# Designing a minibinder against a LysR family regulator

The target was a LysR family transcriptional regulator from Gammaproteobacteria.

Target sequence: MSPPRPCREKAGQAAEVVMVTLAIAEAGSLAGAGRRLGLSHATVIRRLNAIERRLGVGLFERGRAGYAPTAAGEELAATAAEVEAEVLEAERRLAGRDLRLSGSLRLTTTDTL

Starting minibinder: SRESKEELFKRFAKVAVKIYEKVMKRMKKKAKKKGGKEKEEEAKAARAIVEILIELLVEVYEALFLS

The predicted pose of the binder on its target:
Amino acid sequence: MSPPRPCREKAGQAAEVVMVTLAIAEAGSLAGAGRRLGLSHATVIRRLNAIERRLGVGLFERGRAGYAPTAAGEELAATAAEVEAEVLEAERRLAGRDLRLSGSLRLTTTDTL
Amino acid sequence: SRESKEELFKRFAKVAVKIYEKVMKRMKKKAKKKGGKEKEEEAKAARAIVEILIELLVEVYEALFLS
């Protein structure tokens, strides 16, 4: 078909690494990751290949038998999961700080107004 | 506001440092139990993870302050 528009690989590349890796780890398959991301299976593979090329390390073994993470892939997937968990925990603390005003106000006294 | 954006960035930076420390501790423990080539592969993975965390901080900064 017609050639695609220029790739957006330059925007949010680290965020893409986190999202793609987490989606694969959570779905347990590249096809499932594609559904989670709203991307075709082919696009997920292409992005994973670009990520591995950028990092200089293989994250998953790609074959007809399916997906299997390498040791590095396991560590990066665990990192991506920790990023998500810590962001969610930080967001919970901000909401809790709204309910426990003295602690939050003290830490951000310049923003009390 | 700018103060709220600064607080969000500080929160994210603290998260990134915590994750870095957990990853480095876990990978250092694994490297102690492995020989030379496997230790080198763990170092490559650790460097890749650090690069991603740093780039993530840059992307968060750009999203909050430059766009």

All structures here were generated computationally, and all effects on binding were predicted from them rather than measured.

## Trial 1: p.Val15Ala

We began in the binder's first helix with p.Val15Ala, at a valine that rested against target Glu86. Predicted binding was stronger, and the variant became the current lead. Alanine still reached Glu86, so a methyl group may have fitted beside that glutamate more comfortably than a branched side chain. Alanine also favors helices more than valine does.

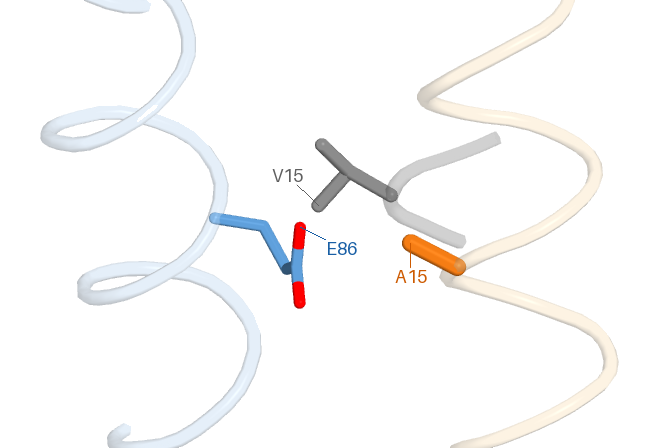
Binder p.Val15Ala beside target Glu86, with the old side chain in gray, the new one in orange and target residues in blue. Dashes in these pictures mark polar contacts in a single prediction; the discussion ignores those that don't recur across predictions.

## Trial 2: p.Leu8Lys

In the same helix, p.Leu8Lys replaced a leucine that lay against target Ala90 and Leu94. This was expected to reduce affinity, and it was dropped. Lysine found no lasting partner, the binder moved, and contacts from its Arg11 to target Arg93 and its Leu53 to target Thr79 disappeared. A charged side chain probably suited this nonpolar patch poorly.

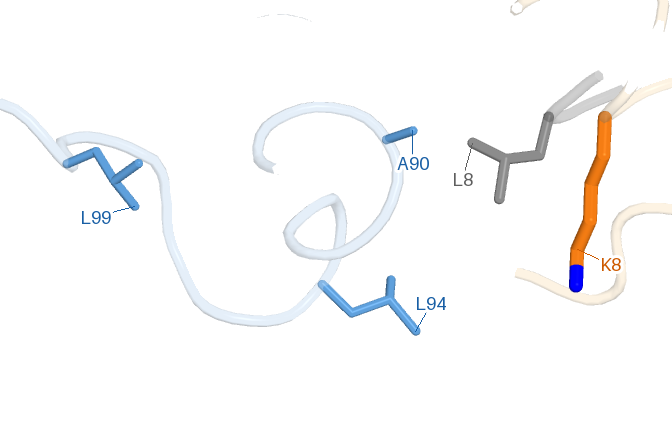
Binder p.Leu8Lys with target Ala90, Leu94 and Leu99.

## Trial 3: p.Ala63Val

Over in the second helix, p.Ala63Val enlarged an alanine that had no consistent partner on the target. Predicted binding was essentially unchanged, so the current lead stayed. Valine did not engage the target either, which presumably left its extra carbons with little to contribute.

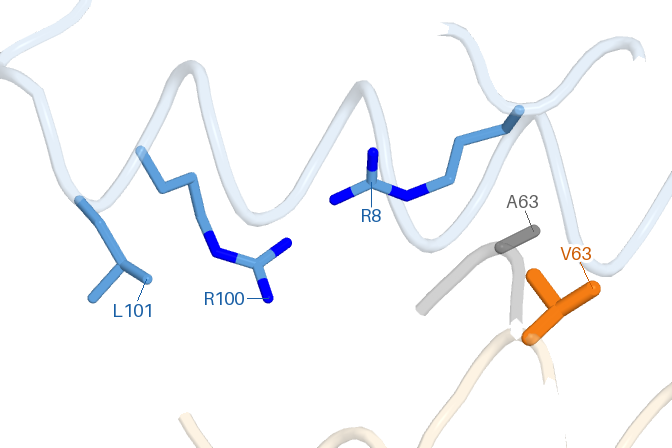
Binder p.Ala63Val with target Arg8, Arg100 and Leu101.

## Trial 4: p.Ser4Leu, p.Ile19Gln, p.Glu51Ala and p.Leu64Ser

Four substitutions came together here: p.Ser4Leu, p.Ile19Gln, p.Glu51Ala and p.Leu64Ser. Binder Ile19 had sat against target Glu82 and Val83, while Ser4 grazed target Arg97, Glu51 grazed target Leu55, and Leu64 had no regular partner. Predicted binding was much weaker, and the set was discarded.

Leu4 reached target Leu94 and Leu101, and Gln19 exchanged target Val83 for Thr79 while hydrogen bonding to Glu82. But the binder repositioned, and its Met27 and Lys30 both let go of target Glu75. The new contacts apparently could not offset the losses, although no single substitution could be blamed.

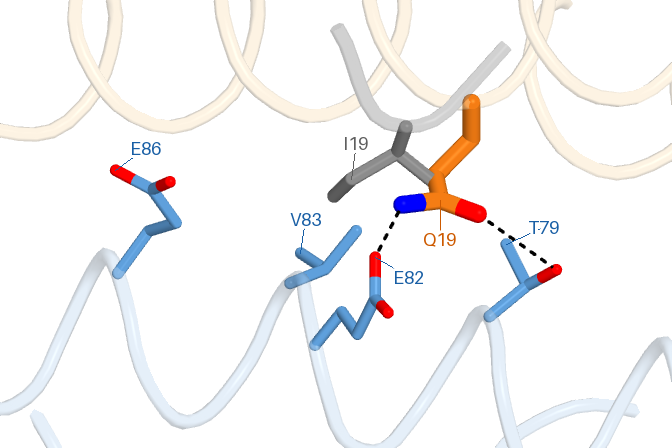
Binder p.Ile19Gln among target Thr79, Glu82, Val83 and Glu86.

## Trial 5: p.Val60Ile

Next, p.Val60Ile added a carbon to a side chain that only brushed target Leu101. Expected affinity held level, and valine was retained. Isoleucine made no persistent contact, and although binder Phe12 picked up target Ala90, position 60 itself seemed to contribute little.

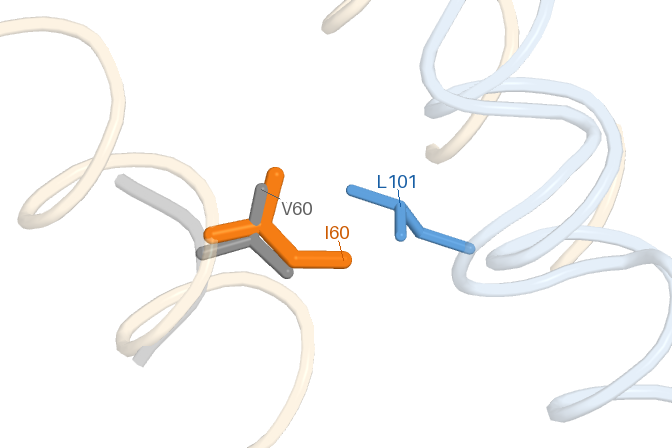
Binder p.Val60Ile near target Leu101.

## Trial 6: p.Leu8Val and p.Phe12Leu

The pair p.Leu8Val and p.Phe12Leu made two hydrophobic side chains smaller. Leu8 had touched target Ala90 and Leu94, and Phe12 had leaned on target Val87. Together the substitutions were expected to enhance affinity, and both entered the current lead.

Val8 kept both partners, Leu12 settled against target Glu86 and Ala90, and binder Leu56 gained target Ala15 and Val18. Smaller nonpolar groups may have let the helices seat better, but this trial could not divide the credit.

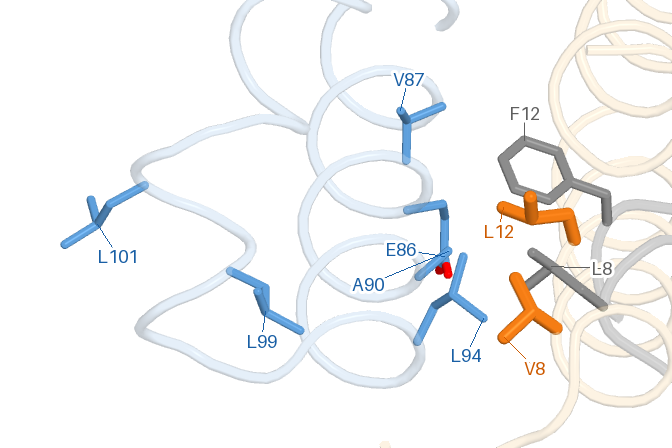
Binder p.Leu8Val and p.Phe12Leu with target Glu86, Val87, Ala90 and Leu94.

## Trial 7: p.Glu3Asp and p.Lys34Gly

We then came to two loop positions, with p.Glu3Asp and p.Lys34Gly. Glu3 had lain against target Arg93, forming a salt bridge and a hydrogen bond between their backbones, whereas Lys34 had no stable partner. Predicted binding was weaker, and neither substitution was kept.

Neither new residue held on to the target. Aspartate has glutamate's charge but is one carbon shorter, so lost reach toward Arg93 was a plausible cause. Added flexibility from glycine could also have mattered.

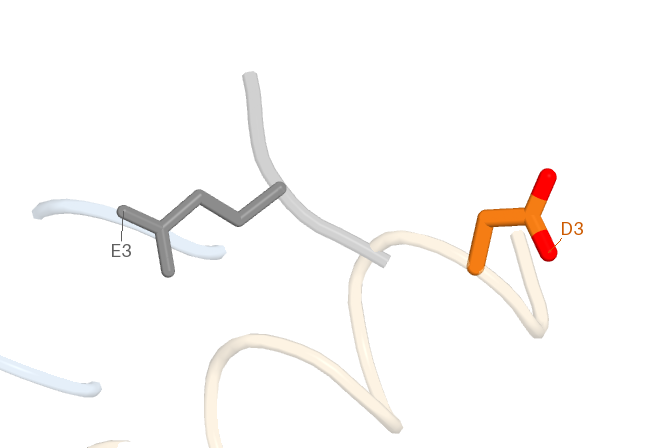
Binder p.Glu3Asp, with the old binder overlaid on the new pose and no target residue near enough to draw.

## Trial 8: p.Ser4Glu and p.Val8Leu

Here p.Ser4Glu changed a serine that skimmed target Leu94, and p.Val8Leu restored leucine where valine touched target Ala90 and Leu94. The pair was expected to reduce affinity, so the current lead stood.

Both positions kept their contacts, but binder Leu12 moved from target Glu86 and Ala90 to Val87. The larger Leu8 may have disturbed its neighbor's seating, though the new charge at position 4 remained another explanation.

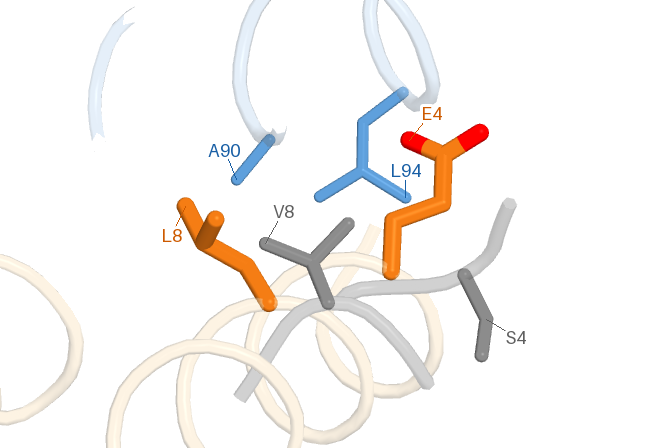
Binder p.Ser4Glu and p.Val8Leu with target Ala90 and Leu94.

## Trial 9: p.Leu64Glu

Near the end of the second helix, p.Leu64Glu replaced a leucine in only glancing contact with target Leu94. Predicted binding became much weaker, and leucine stayed.

Glutamate lay more fully against Leu94. Elsewhere, some contacts formed, while binder Ile52 lost target Ala14 and binder Leu56 lost target Val18. A carboxylate pressed against a hydrocarbon gives up water without gaining a polar partner, which probably made the closer contact costly.

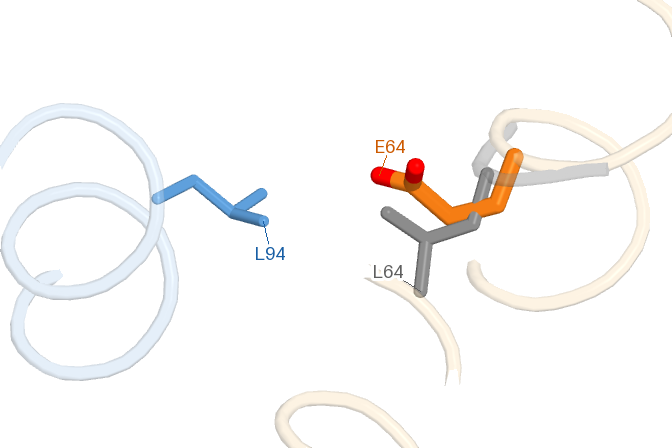
Binder p.Leu64Glu beside target Leu94, with the old binder overlaid on the new pose.

## Trial 10: p.Lys5Arg, p.Arg26Gln, p.Leu53Phe and p.Glu59Asp

This trial combined p.Lys5Arg, p.Arg26Gln, p.Leu53Phe and p.Glu59Asp. Arg26 had formed a salt bridge with target Glu75, and Glu59 had hydrogen bonded to the target backbone at Ala14 and Ala15. Lys5 had just reached target Leu94, as Leu53 had target Thr79 and Val83. Expected affinity fell sharply, and all four were rejected.

The binder moved, with Arg5 still marginal and Phe53 nestled among target Val18, Leu76, Thr79, Ala80 and Val83. However, Gln26 lost the salt bridge and Asp59 lost the hydrogen bonds. Those polar losses may have outweighed the added packing, or the bulky ring may itself have displaced the binder.

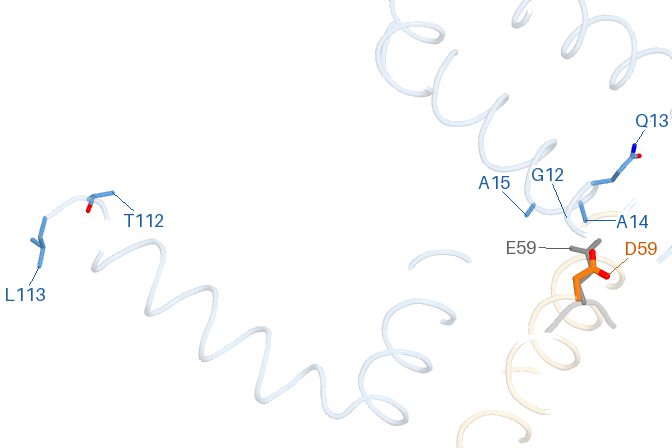
Binder p.Glu59Asp with target Gly12, Gln13, Ala14 and Ala15.

## Trial 11: p.Glu3Asp, p.Leu12Phe, p.Ile52Ala and p.Glu59Lys

The next set was p.Glu3Asp, p.Leu12Phe, p.Ile52Ala and p.Glu59Lys. Glu3 had paired with target Arg93, and Leu12 had touched target Glu86 and Ala90. Ile52 had covered target Ala14, Val17 and Leu55, while Glu59 held the target backbone at Ala14 and Ala15. Predicted binding was far weaker, and the set was abandoned.

The variant could not be placed reliably on the target, so its contacts were unknown. Lysine cannot accept hydrogen bonds from backbone amides as glutamate does, but that was only one of several possible causes.

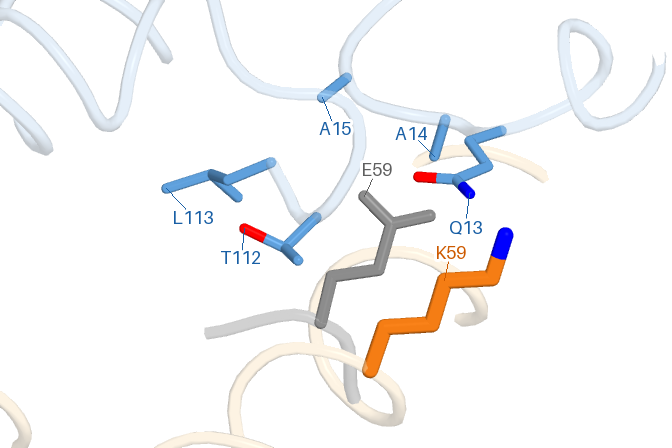
Binder p.Glu59Lys near target Gln13, Ala14 and Ala15, with the variant overlaid on the earlier design's pose.

## Trial 12: p.Arg11Gly and p.Ile52Val

With p.Arg11Gly and p.Ile52Val, two side chains were trimmed. Arg11 had rested against the similarly charged target Arg93, and Ile52 against target Ala14, Val17 and Leu55. Predicted binding hardly moved, and the current lead remained.

Gly11 lost its contact, while Val52 kept target Val17 and Leu55. Relief of charge repulsion might have balanced the lost packing, or neither may have mattered much.

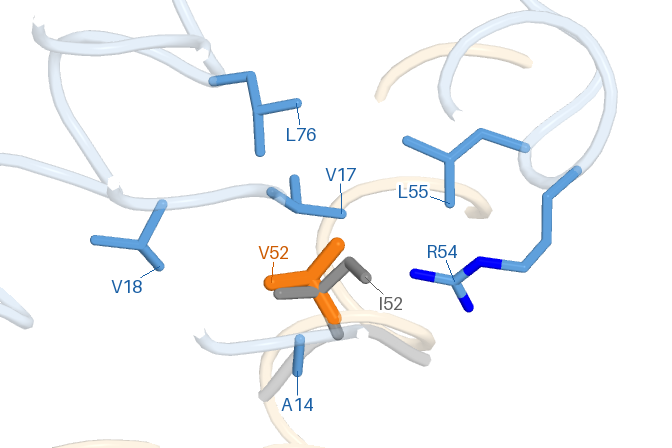
Binder p.Ile52Val with target Ala14, Val17 and Leu55.

## Trial 13: p.Lys5Phe and p.Val60Leu

Then came p.Lys5Phe and p.Val60Leu. Lys5 had lightly touched target Leu94, and Val60 had no dependable contact. The pair was expected to reduce affinity greatly and was set aside.

Phe5 rested on Leu94, Leu60 remained unengaged, and binder Ile52 lost target Ala14. These modest differences did not explain so large an effect.

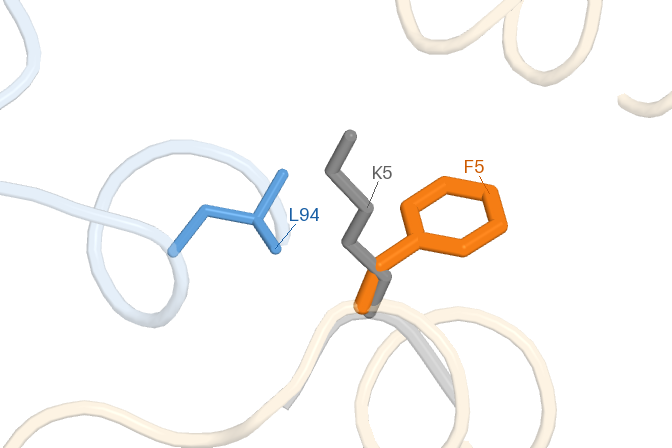
Binder p.Lys5Phe beside target Leu94.

## Trial 14: p.Lys30Asn

On its own, p.Lys30Asn replaced a lysine that formed a salt bridge with target Glu75. There was no appreciable change in predicted binding, and lysine was kept. Asparagine scarcely reached Glu75, so that bridge seemed dispensable, perhaps because binder Arg26 also paired with the same glutamate.

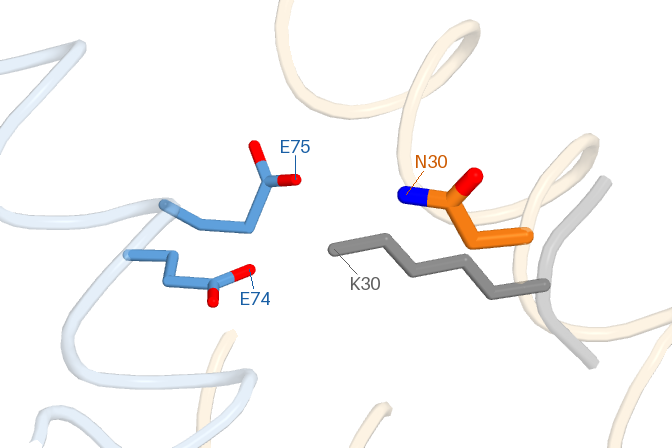
Binder p.Lys30Asn with target Glu74 and Glu75.

## Trial 15: p.Arg11Asn, p.Val23Asp, p.Leu56Ile and p.Ala63Met

Both helices changed with p.Arg11Asn, p.Val23Asp, p.Leu56Ile and p.Ala63Met. Arg11 had touched target Arg93, and Val23 had grazed target Glu75 and Thr79. Leu56 had lain among target Ala14, Ala15, Val18 and Val83, while Ala63 had no partner. Expected affinity was about the same, and none was adopted.

Asp23 hydrogen bonded to target Thr79 but approached the negative charge of target Glu82. Met63 reached target Leu101, whereas Ile56 kept only target Ala14 and Val83, and Asn11 largely withdrew from Arg93. Gains and losses may have cancelled.

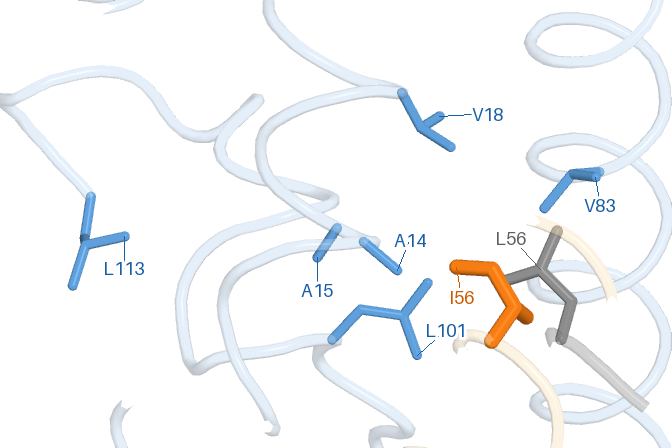
Binder p.Leu56Ile with target Ala14, Ala15, Val18 and Val83.

## Trial 16: p.Val23Ala, p.Ala31Glu, p.Ile52Val and p.Ala63Val

Another combination brought p.Val23Ala, p.Ala31Glu, p.Ile52Val and p.Ala63Val. Val23 had skimmed target Glu75 and Thr79, Ile52 had covered target Ala14, Val17 and Leu55, and neither alanine had engaged the target. Predicted binding was stronger, and all four passed into the current lead.

Ala23 stayed marginal, Glu31 found no partner, Val52 kept target Val17 and Leu55, and Val63 met target Leu99. Binder Glu51 gained target Leu55 and a salt bridge to target Arg54, and binder Lys44 reached target Val57, although binder Leu56 lost several contacts. The second helix may have seated more favorably. Both new valines had appeared in earlier trials without a predicted gain, so the benefit probably depended on the combination or on the other substitutions.

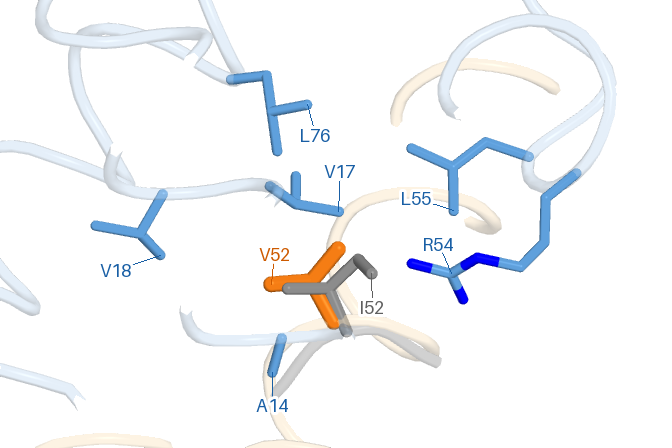
Binder p.Ile52Val with target Ala14, Val17, Arg54 and Leu55.

## Trial 17: p.Glu51Leu and p.Val58Glu

The substitutions p.Glu51Leu and p.Val58Glu moved a negative charge along the second helix. Glu51 had bridged to target Arg54 and touched target Leu55, while Val58 had no lasting contact. Predicted binding stayed comparable, leaving the current lead in place.

Leu51 retained the Leu55 contact without the bridge, and Glu58 was unengaged. That bridge thus seemed inessential, though a new backbone hydrogen bond between binder Glu3 and target Ala95 may have compensated.

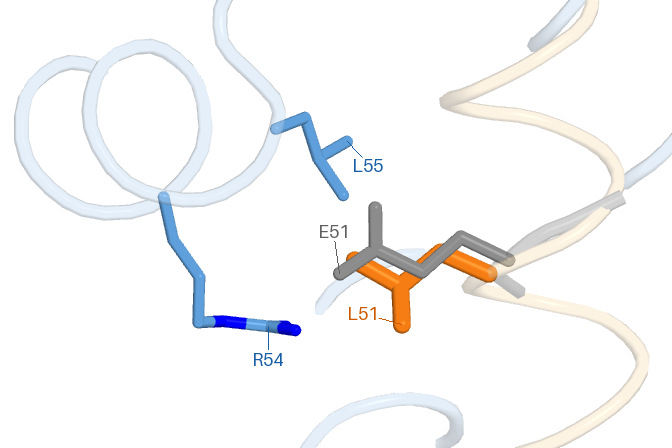
Binder p.Glu51Leu with target Arg54 and Leu55.

## Trial 18: p.Met27Ile and p.Glu62Ala

Here p.Met27Ile changed a methionine lying against target Glu75, and p.Glu62Ala changed a glutamate with no regular partner. The pair was expected to leave affinity much as it was, and it was not taken forward.

Ile27 still touched Glu75 and Ala62 remained free, suggesting that either nonpolar residue could serve at position 27. Binder Arg26 lost a salt bridge to target Glu82 at no evident net cost.

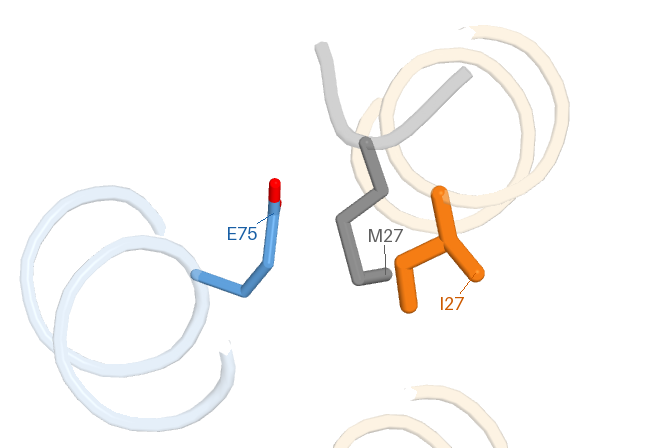
Binder p.Met27Ile beside target Glu75.

## The final design

The best design came from trial 16, with a confidently modelled interface and much stronger predicted binding than the start. It carried p.Leu8Val, p.Phe12Leu, p.Val15Ala, p.Val23Ala, p.Ala31Glu, p.Ile52Val and p.Ala63Val.

Final sequence: SRESKEEVFKRLAKAAVKIYEKAMKRMKKKEKKKGGKEKEEEAKAARAIVEVLIELLVEVYEVLFLS

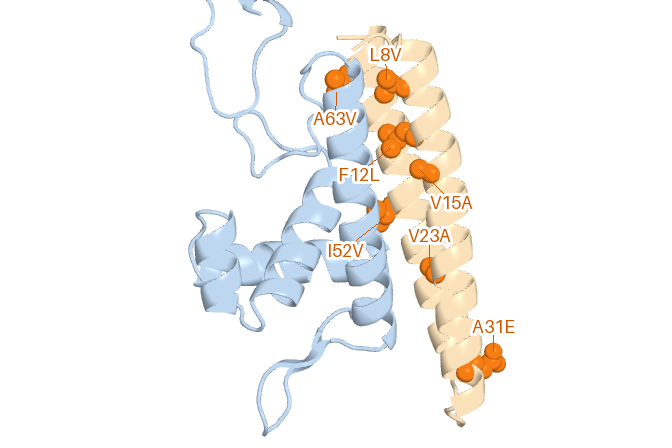
The whole final complex, with the target in pale blue, the binder in pale orange and side chains that differ from the start as orange spheres.

## What this target wanted from a binder

Along the binder's first helix, the predictions favored compact nonpolar side chains: Val8, Leu12 and Ala15, facing the target surface from Glu86 to Leu94. Of these, only Ala15 was shown to help by itself. Binder Ile19 continued the packing at target Thr79, Glu82 and Val83. On the second helix, the favored design placed Val52 against target Val17 and Leu55, Leu56 against target Val83 and Leu101, and Val63 and Leu64 at the patch formed by target Leu94 and Leu99.

The predictions also favored keeping long charged side chains: binder Glu3 for target Arg93, Arg26 for target Glu75, and Glu59 for the target backbone around Ala14. That evidence came from combined substitutions. The salt bridges from binder Lys30 and Glu51 appeared more replaceable.

The clearest things to avoid were lysine at binder position 8 and glutamate at position 64, both of which put charge near target Leu94. Shortening binder Glu3 or Glu59 also looked risky, as did phenylalanine at positions 5, 12 or 53. Added contact alone was a poor guide to predicted affinity, which seemed to depend more on matching each side chain's size and polarity to its patch of the target.